Engineer: The surface this nanobody covers on the UPF0223 protein SSP1692 is mostly helical, with adjoining loops, and mixes hydrophobic side chains with polar and charged ones.

The target sequence is: MEYQYPIDLDWSNDEMMQVVSFFNAVESYYESSVEGEKLLDRYKQFKKIVPGKAEEKQIFKEFENSSGYSSYHAVKAVQSSPDQKLFSAKSK

The starting nanobody is: EVQLVESGGGLVQPGRSLTLSCAASGFKFGFAVMGWYRQAPGKQRELVAAIFLLRAIYADSVKGRFTISRDNAKNSIYLQMNSLRPEDTALYYCAAWRLFTERLYWGQGTQVTVSS

In silico complex, binder last:
């Protein structure tokens, strides 16, 4: 039964999926394009699960080591241009 | 295309160990969510373990006995199953959640039978 997965793990299945959903948006930024609103919304959900800056930096480093993509730069690009709808690493 | 190929299943006695392997292809392995599910006869398929980057989660029934690991160089994940019990008997499936497509993909399964 799916109810066999207790909520008291460090991340629940739902929390892991929300974290992964943020990195999906980062991947889109680098491989094609992403809506800024989508990336920022998923970042906000990620921060609810990973509120500490030290842990965030560690996970961002792990993702960059595996993918080559900087989550920090993707978030900063979107935050710096609030009127822009679509963002892509390839546009510069 | 995504392909997941499990191996390492078999018949073992209670208290013994097995290592399952899953070789993946057809996607960028290093940041996919990978995992193991199992289905016993007459039961629903249940999550056993999942790994994303360096983070793993486990079903409560296997915590402390099973360990998931990842080898990005071999595009593979593993499930080390220690202290096996008859209730661990099931068909074990490798699974991948592709970030870009947000789809869950399954292997064909490898049978683990724990019996005297």
């Amino acid at each position: 039964m799916e109810y066999q997965y207790p909520i008291d793990l460090d991340w629940s299945n739902d929390e892991m999926m929300q974290v992964v959903s943020f990195f999906n948006a980062v991947e889109s930024y680098y491989e094609s394009s992403v809506e800024g609103e989508k990336l920022l919304d998923r970042y906000k959900q990620f921060k609810k699960i990973v509120p500490g800056k030290a842990e965030e930096k560690q996970i961002f480093k792990e993702f960059e080591n595996s993918s080559g993509y900087s989550s920090y730069h993707a978030v900063k690009a979107v935050q710096s241009s609030p009127d822009q709808k679509l963002f892509s690493a390839k546009s510069k | 295309e995504v392909q997941l190929v499990e191996s390492g299943g078999g018949l073992v006695q209670p208290g013994r160990s097995l290592t399952l392997s899953c070789a993946a292809s057809g996607f960028k392995f290093g940041f996919a969510v990978m995992g193991w599910y199992r289905q016993a006869p007459g039961k629903q398929r249940e999550l056993v373990a999942a790994i994303f980057l360096l983070r793993a989660i486990y079903a409560d029934s296997v915590k402390g006995r099973f360990t998931i690991s990842r080898d990005n160089a071999k595009n593979s994940i593993y499930l080390q199953m220690n202290s096996l019990r008859p209730e661990d008997t099931a068909l074990y499936y490798c699974a991948a959640w592709r970030l870009f497509t947000e789809r869950l993909y399954w292997g064909q399964g490898t049978q683990v039978t724990v019996s005297s």

Analyst: All the structures and binding effects we discuss are computed predictions, not experimental findings. Numbering is sequential along each chain, with no antibody scheme. Mutations are always in the binder, and each mutant is compared with the working design, the best so far.

Engineer: How does binding change with asparagine in place of Phe31 and isoleucine in place of Phe52?

Analyst: Predicted binding erodes. Phe31 in CDR1 lies against target Glu27, Phe63, Ser66 and Ser67, while Phe52 in CDR2 covers the target's hydrophobic Met16, Val20 and Phe23. The mutant has no reliable pose, and either ring's loss could be responsible.

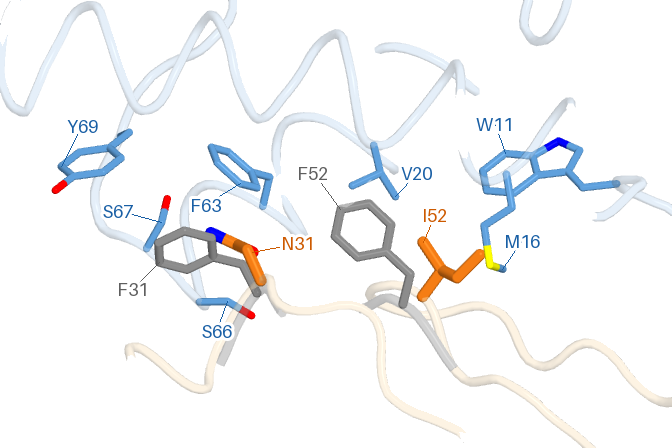
Asparagine in place of Phe31 and isoleucine in place of Phe52, overlaid on the earlier pose, with old side chains gray, new ones orange and target residues, including Val20 and Phe63, blue. Each close-up shows one of several predicted models, with close polar atoms joined by dashes; the text follows the consensus of the predictions, so the two can differ.

Engineer: Is leucine in place of Trp97 a gain-of-binding mutation?

Analyst: No, it is predicted to lose binding. Trp97 in CDR3 rests on target Met17 and Val20. The mutant cannot be placed confidently, but leucine may be too small for that patch.

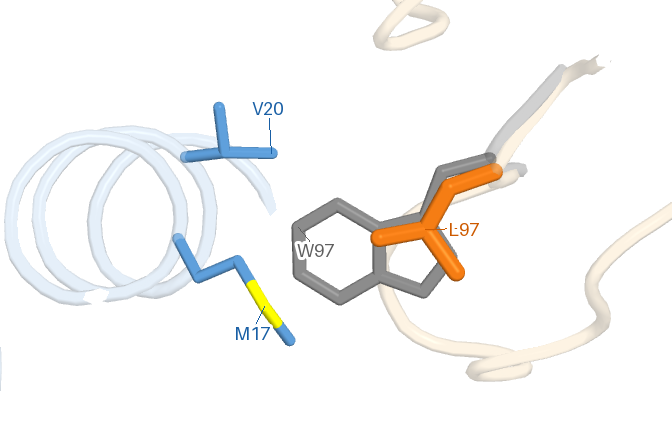
Leucine in place of Trp97, overlaid on the earlier pose beside target Met17 and Val20.

Engineer: Do isoleucine in place of Phe31 and leucine in place of Phe100 raise binding?

Analyst: They do in the predictions, and both carry forward. Ile31 keeps target Phe63, Ser66 and Ser67 but releases Glu27. Leu100 in CDR3 keeps target Glu27 and trades Ser28 for Glu31. Smaller hydrophobic groups may fit better here, though neither mutation is isolated.

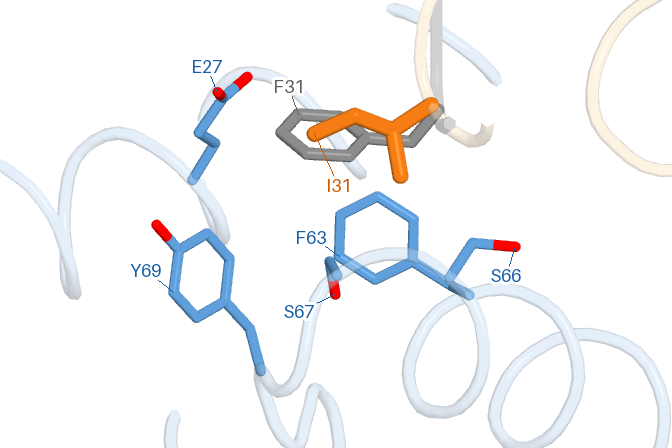
Isoleucine in place of Phe31, near target Glu27, Phe63, Ser66 and Ser67.

Engineer: Is the mutant with serine in place of Leu54 and phenylalanine in place of Arg55 worse than the working design?

Analyst: No, it is predicted to be better and becomes the working design. In CDR2, Leu54 simply rests against target Glu62, whereas serine hydrogen-bonds to it through backbone and side chain. Arg55 contacts target Ile7, Leu9 and Trp11; phenylalanine contacts Leu9, Trp11, Ile59 and Glu62. Framework Leu47 also gains target Asn13. A hydroxyl beside an acid and a ring among hydrophobic groups could both help.

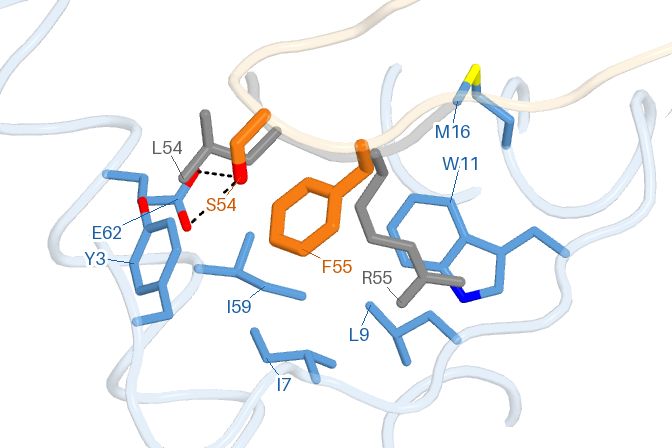
Serine in place of Leu54 and phenylalanine in place of Arg55, near target Leu9, Trp11 and Glu62.

Engineer: Would a mutant with isoleucine in place of Val33 and asparagine in place of Leu99 outcompete the working design?

Analyst: No, it is expected to lose. Ile33 in CDR1 keeps target Val20 and adds Met17. But Leu99 in CDR3 contacts target Val20, Phe23, Asn24 and Phe63, with a backbone hydrogen bond to Asn24, while asparagine only grazes Asn24. Binder Leu100 loses its contacts too, so lost CDR3 packing probably dominates.

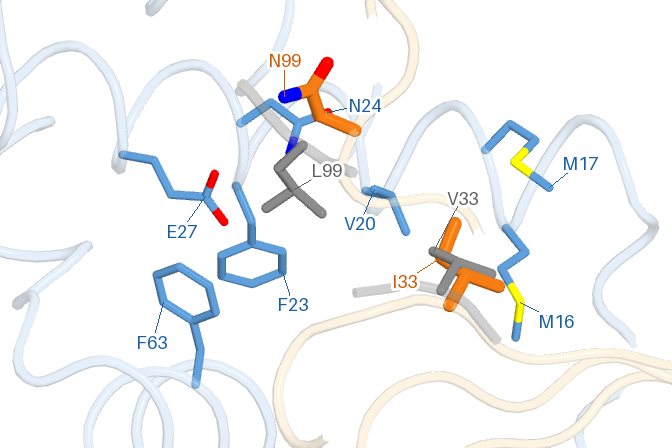
Isoleucine in place of Val33 and asparagine in place of Leu99, near target Val20, Phe23 and Asn24.

Engineer: Does glycine in place of Phe52 make a better or worse binder?

Analyst: A far worse one, by prediction, with no dependable pose. Glycine leaves no side chain to cover target Met16, Val20 and Phe23, suggesting that the ring is an anchor.

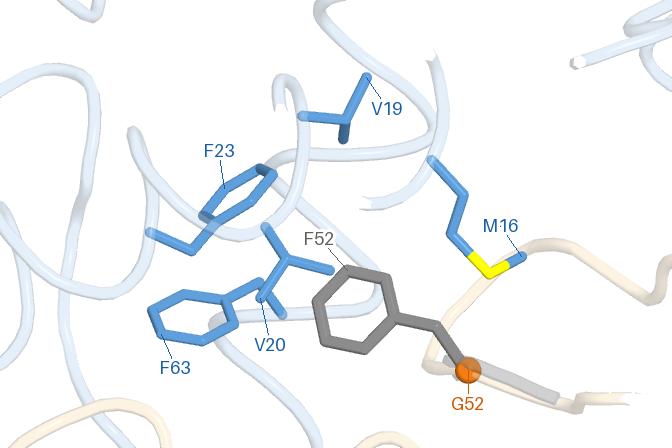
Glycine in place of Phe52, overlaid on the earlier pose beside target Met16, Val20 and Phe23.

Engineer: What happens with isoleucine in place of Val33 and threonine in place of Phe52?

Analyst: Predicted binding erodes sharply, and the pose is uncertain. Both original residues touch target Val20. Small, polar threonine probably cannot replace the ring on that hydrophobic patch, though isoleucine may contribute to the loss.

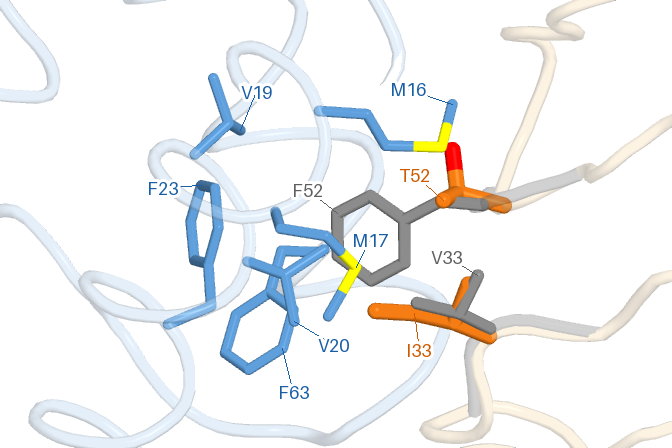
Isoleucine in place of Val33 and threonine in place of Phe52, overlaid on the earlier pose beside target Met16 and Val20.

Engineer: Do isoleucine in place of Phe29 and leucine in place of Ile31 count as a gain?

Analyst: No, modelled binding falls. Neither residue at CDR1 position 29 steadily touches the target. Leu31 keeps target Phe63 and Ser67 but loses Ser66, and the pose shifts. Either mutation might reshape the loop.

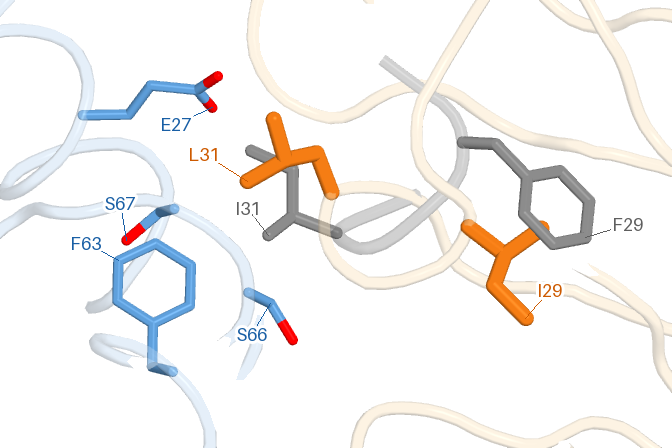
Isoleucine in place of Phe29 and leucine in place of Ile31, with target Phe63, Ser66 and Ser67.

Engineer: Does glutamate in place of Leu53 raise binding?

Analyst: No, it greatly lowers predicted binding. This CDR2 position still contacts target Glu62 and Phe63 and even adds a hydrogen bond to Ser66, although binder Phe55 loses target Glu62. Placing a negative charge beside that acid probably costs more than the new bond returns.

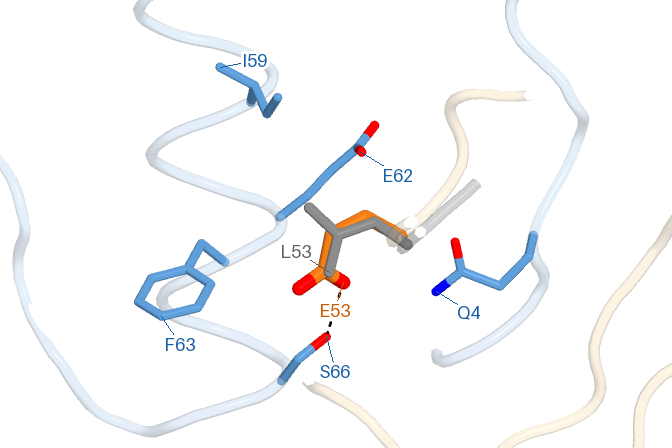
Glutamate in place of Leu53, near target Glu62, Phe63 and Ser66.

Engineer: Is binding worse with alanine in place of Glu102?

Analyst: Yes, it is predicted to be worse. Glu102 in CDR3 only brushes target Asn24 and Arg42, and alanine makes no steady contact. Attraction to the positive arginine may matter even with little direct contact.

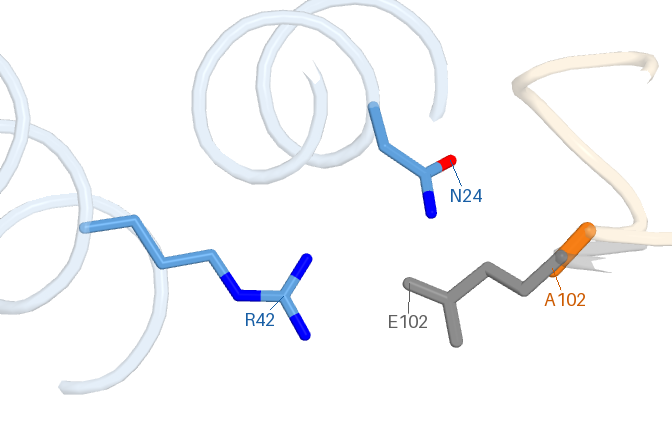
Alanine in place of Glu102, with target Asn24 and Arg42.

Engineer: Would leucine in place of both Lys28 and Phe52 beat the working design?

Analyst: No, that mutant is expected to lose heavily, and it has no trustworthy pose. Lys28 in CDR1 only skims target Glu31, Ser67 and Tyr69. Losing the binder's Phe52 ring is the likelier cause, which would mean hydrophobicity alone is insufficient there.

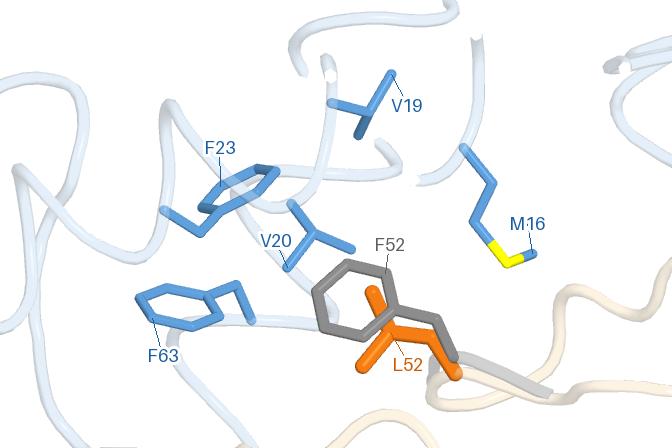
Leucine in place of Phe52, overlaid on the earlier pose beside target Met16, Val20 and Phe23.

Engineer: Is the binder better or worse with leucine in place of Phe55 and threonine in place of Leu100?

Analyst: Worse, as modelled. Leu55 contacts only target Met16, giving up Leu9, Trp11, Ile59 and Glu62. Thr100 exchanges packing against target Glu27 and Glu31 for glancing contact with Asn24 and Glu27. Either loss could explain it.

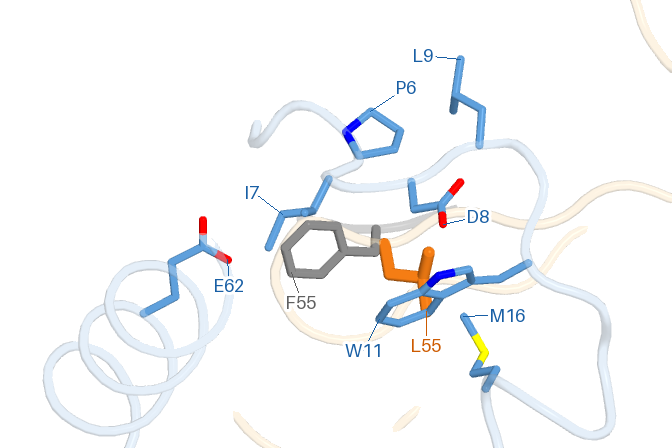
Leucine in place of Phe55, with target Leu9, Trp11, Met16 and Glu62.

Engineer: How do serine in place of Lys28 and tryptophan in place of Ile57 change binding?

Analyst: Predicted binding drops steeply. Ser28 has no steady contact. Ile57 in CDR2 fits against target Trp11, Asn13 and Met16; tryptophan trades Trp11 for Ser12, and binder Phe52 loses target Met16. The added bulk may disturb neighboring packing.

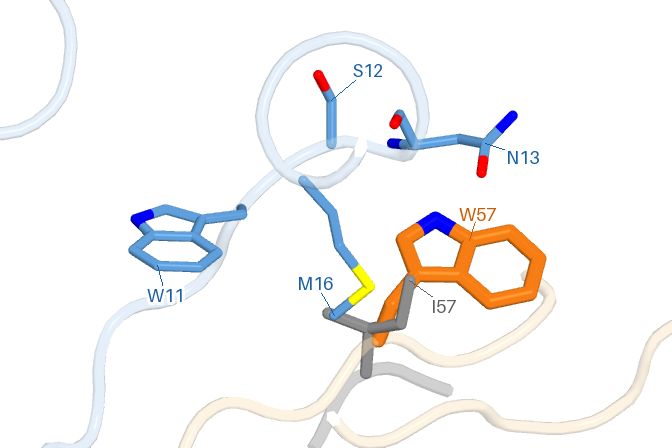
Tryptophan in place of Ile57, with target Trp11, Ser12, Asn13 and Met16.

Engineer: Is there a gain from lysine in place of Leu53 and isoleucine in place of Ser54?

Analyst: No, a large loss is predicted, with no reliable pose. Isoleucine lacks the hydroxyl that bonds to target Glu62. Lysine could attract that acid, but may be a poor substitute for leucine against target Phe63.

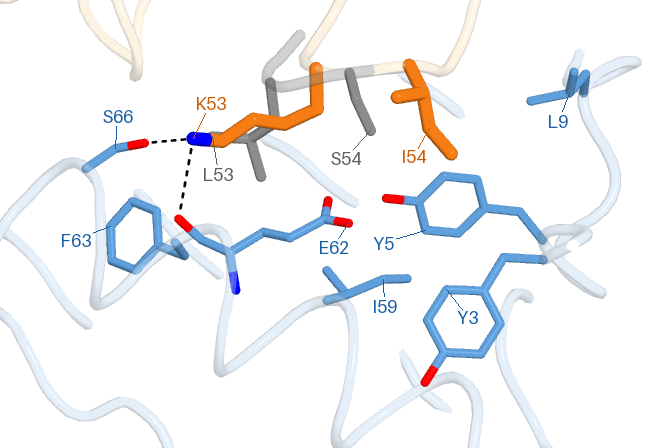
Lysine in place of Leu53 and isoleucine in place of Ser54, with target Glu62 and Phe63.

Engineer: Say whether glutamine in place of Leu53 and arginine in place of Glu102 raise binding.

Analyst: They don't; computed binding is far lower. The pose shifts, and Gln53 keeps target Phe63 but loses Glu62. Arg102 leaves target Asn24 and Arg42 and grazes Tyr3 and Gln4. Added polarity at 53 and charge reversal at 102 may both hurt.

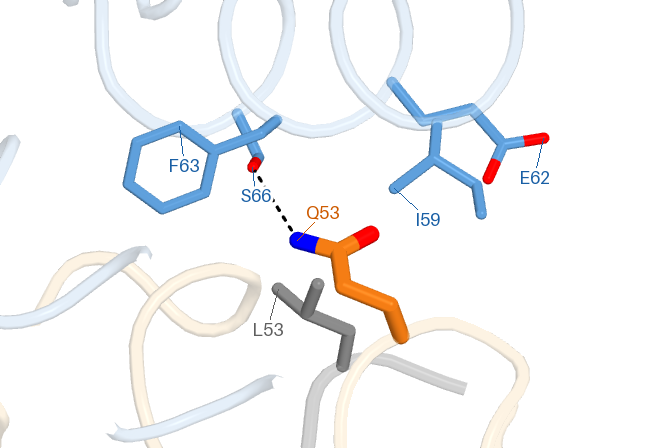
Glutamine in place of Leu53, with target Glu62 and Phe63.

Engineer: Is the mutant with isoleucine in place of Lys28 and leucine in place of Gly30 worse?

Analyst: Yes, it is predicted to be far worse. Gly30 in CDR1 only brushes target Ser66, and binder Lys28 also makes light contact. With the new pose uncertain, contacts don't explain the loss; the loop may need glycine's small size or flexibility.

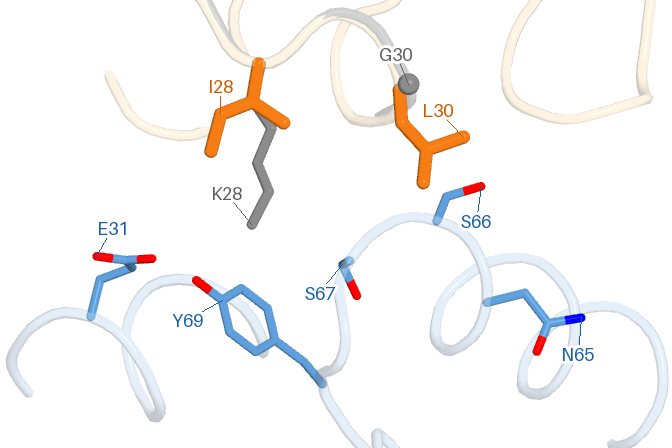
Isoleucine in place of Lys28 and leucine in place of Gly30, overlaid on the earlier pose beside target Glu31 and Ser66.

Engineer: Would tyrosine in place of Trp97 outcompete the working design?

Analyst: Yes, it is expected to, and it carries forward. In the working design, Trp97 contacts only target Met17; tyrosine reaches Val20 too, and binder Lys28 gains a salt bridge to target Glu31. Given leucine's result, a compact aromatic ring seems to fit best.

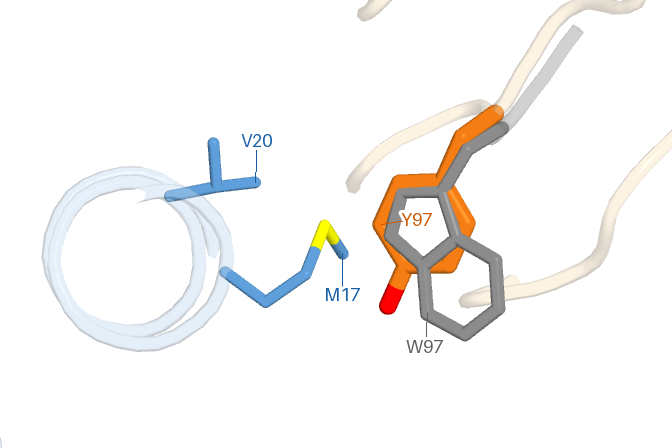
Tyrosine in place of Trp97, beside target Met17 and Val20.

Engineer: Do threonine in place of Ala56 and asparagine in place of Ile57 make a better or worse binder?

Analyst: A worse one, by prediction. Ala56 in CDR2 rests on target Pro6 and shares a backbone hydrogen bond with target Leu9. Threonine merely skims target Met16, while Asn57 only grazes target Trp11, Ser12 and Met16. The pose shifts, perhaps because polar replacements unseat this stretch.

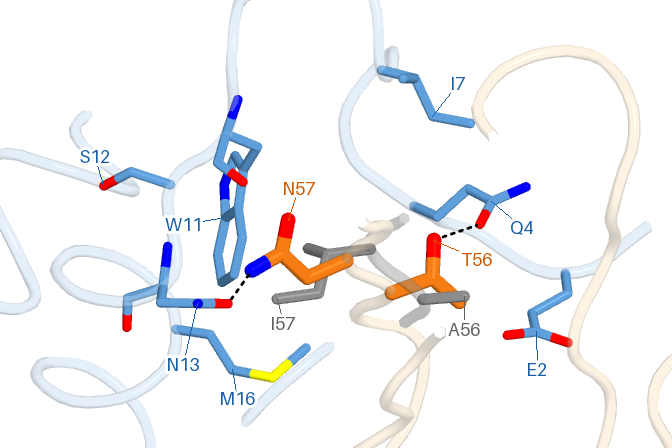
Threonine in place of Ala56 and asparagine in place of Ile57, with target Trp11, Ser12 and Met16.

Engineer: What does tryptophan in place of both Phe52 and Ala56 do?

Analyst: It leaves predicted binding about the same, so the working design stays. Trp52 keeps the old ring's contacts and adds target Val19 and Ile59. Trp56 loses the backbone bond to target Leu9 and only brushes Pro6 and Met16. A gain and a loss may cancel.

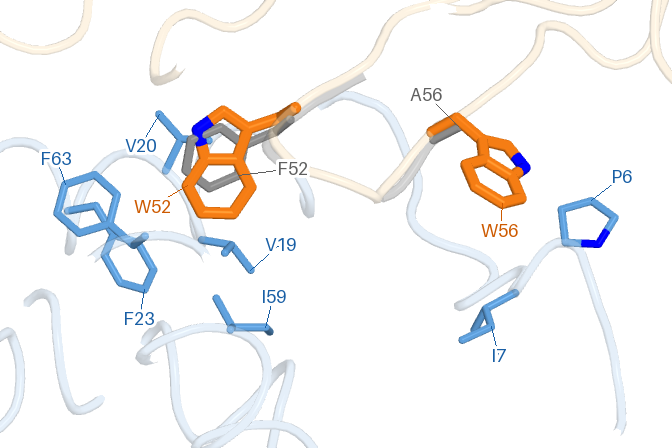
Tryptophan in place of Phe52 and Ala56, with target Pro6, Val19, Phe23 and Ile59.

Engineer: Which design is best overall?

Analyst: The one carrying Ile31, Ser54, Phe55, Tyr97 and Leu100. It is predicted to bind far better than the start, with a confidently modelled interface.

Its sequence is: EVQLVESGGGLVQPGRSLTLSCAASGFKFGIAVMGWYRQAPGKQRELVAAIFLSFAIYADSVKGRFTISRDNAKNSIYLQMNSLRPEDTALYYCAAYRLLTERLYWGQGTQVTVSS

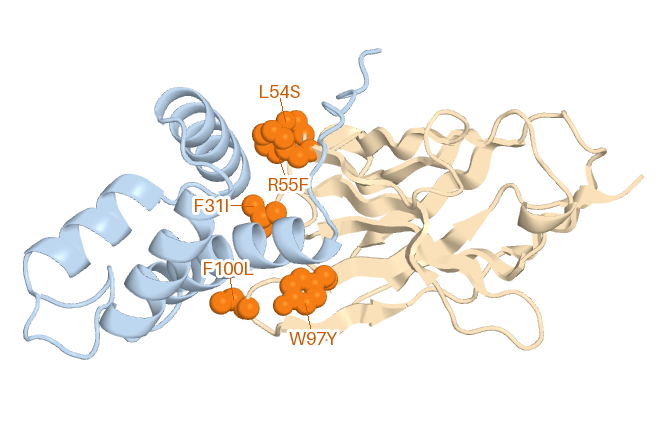
The final complex, with the target pale blue, the binder pale orange and side chains that differ from the start as orange spheres.

Engineer: What does this target want from a binder?

Analyst: The predictions favor a hydrophobic center: an aromatic ring at binder position 52 over target Met16, Val20 and Phe23, tyrosine at 97 against target Met17 and Val20, and leucines at 53 and 99 against target Phe63.

Around it, largely on evidence from paired mutations, they favor the binder's aliphatic Ile31 and Leu100, Ser54 bonding to target Glu62, and Phe55, small Ala56 and Ile57 along the target's N-terminal loop. Binder Lys28 and Glu102 complement the charges of target Glu31 and Arg42.

They disfavor nonaromatic replacements at 52 or 97, charged or polar side chains at 53, and removing the acid at 102. Less certainly, they argue against bulk at 30 or 57 and polarity at 57 or 99.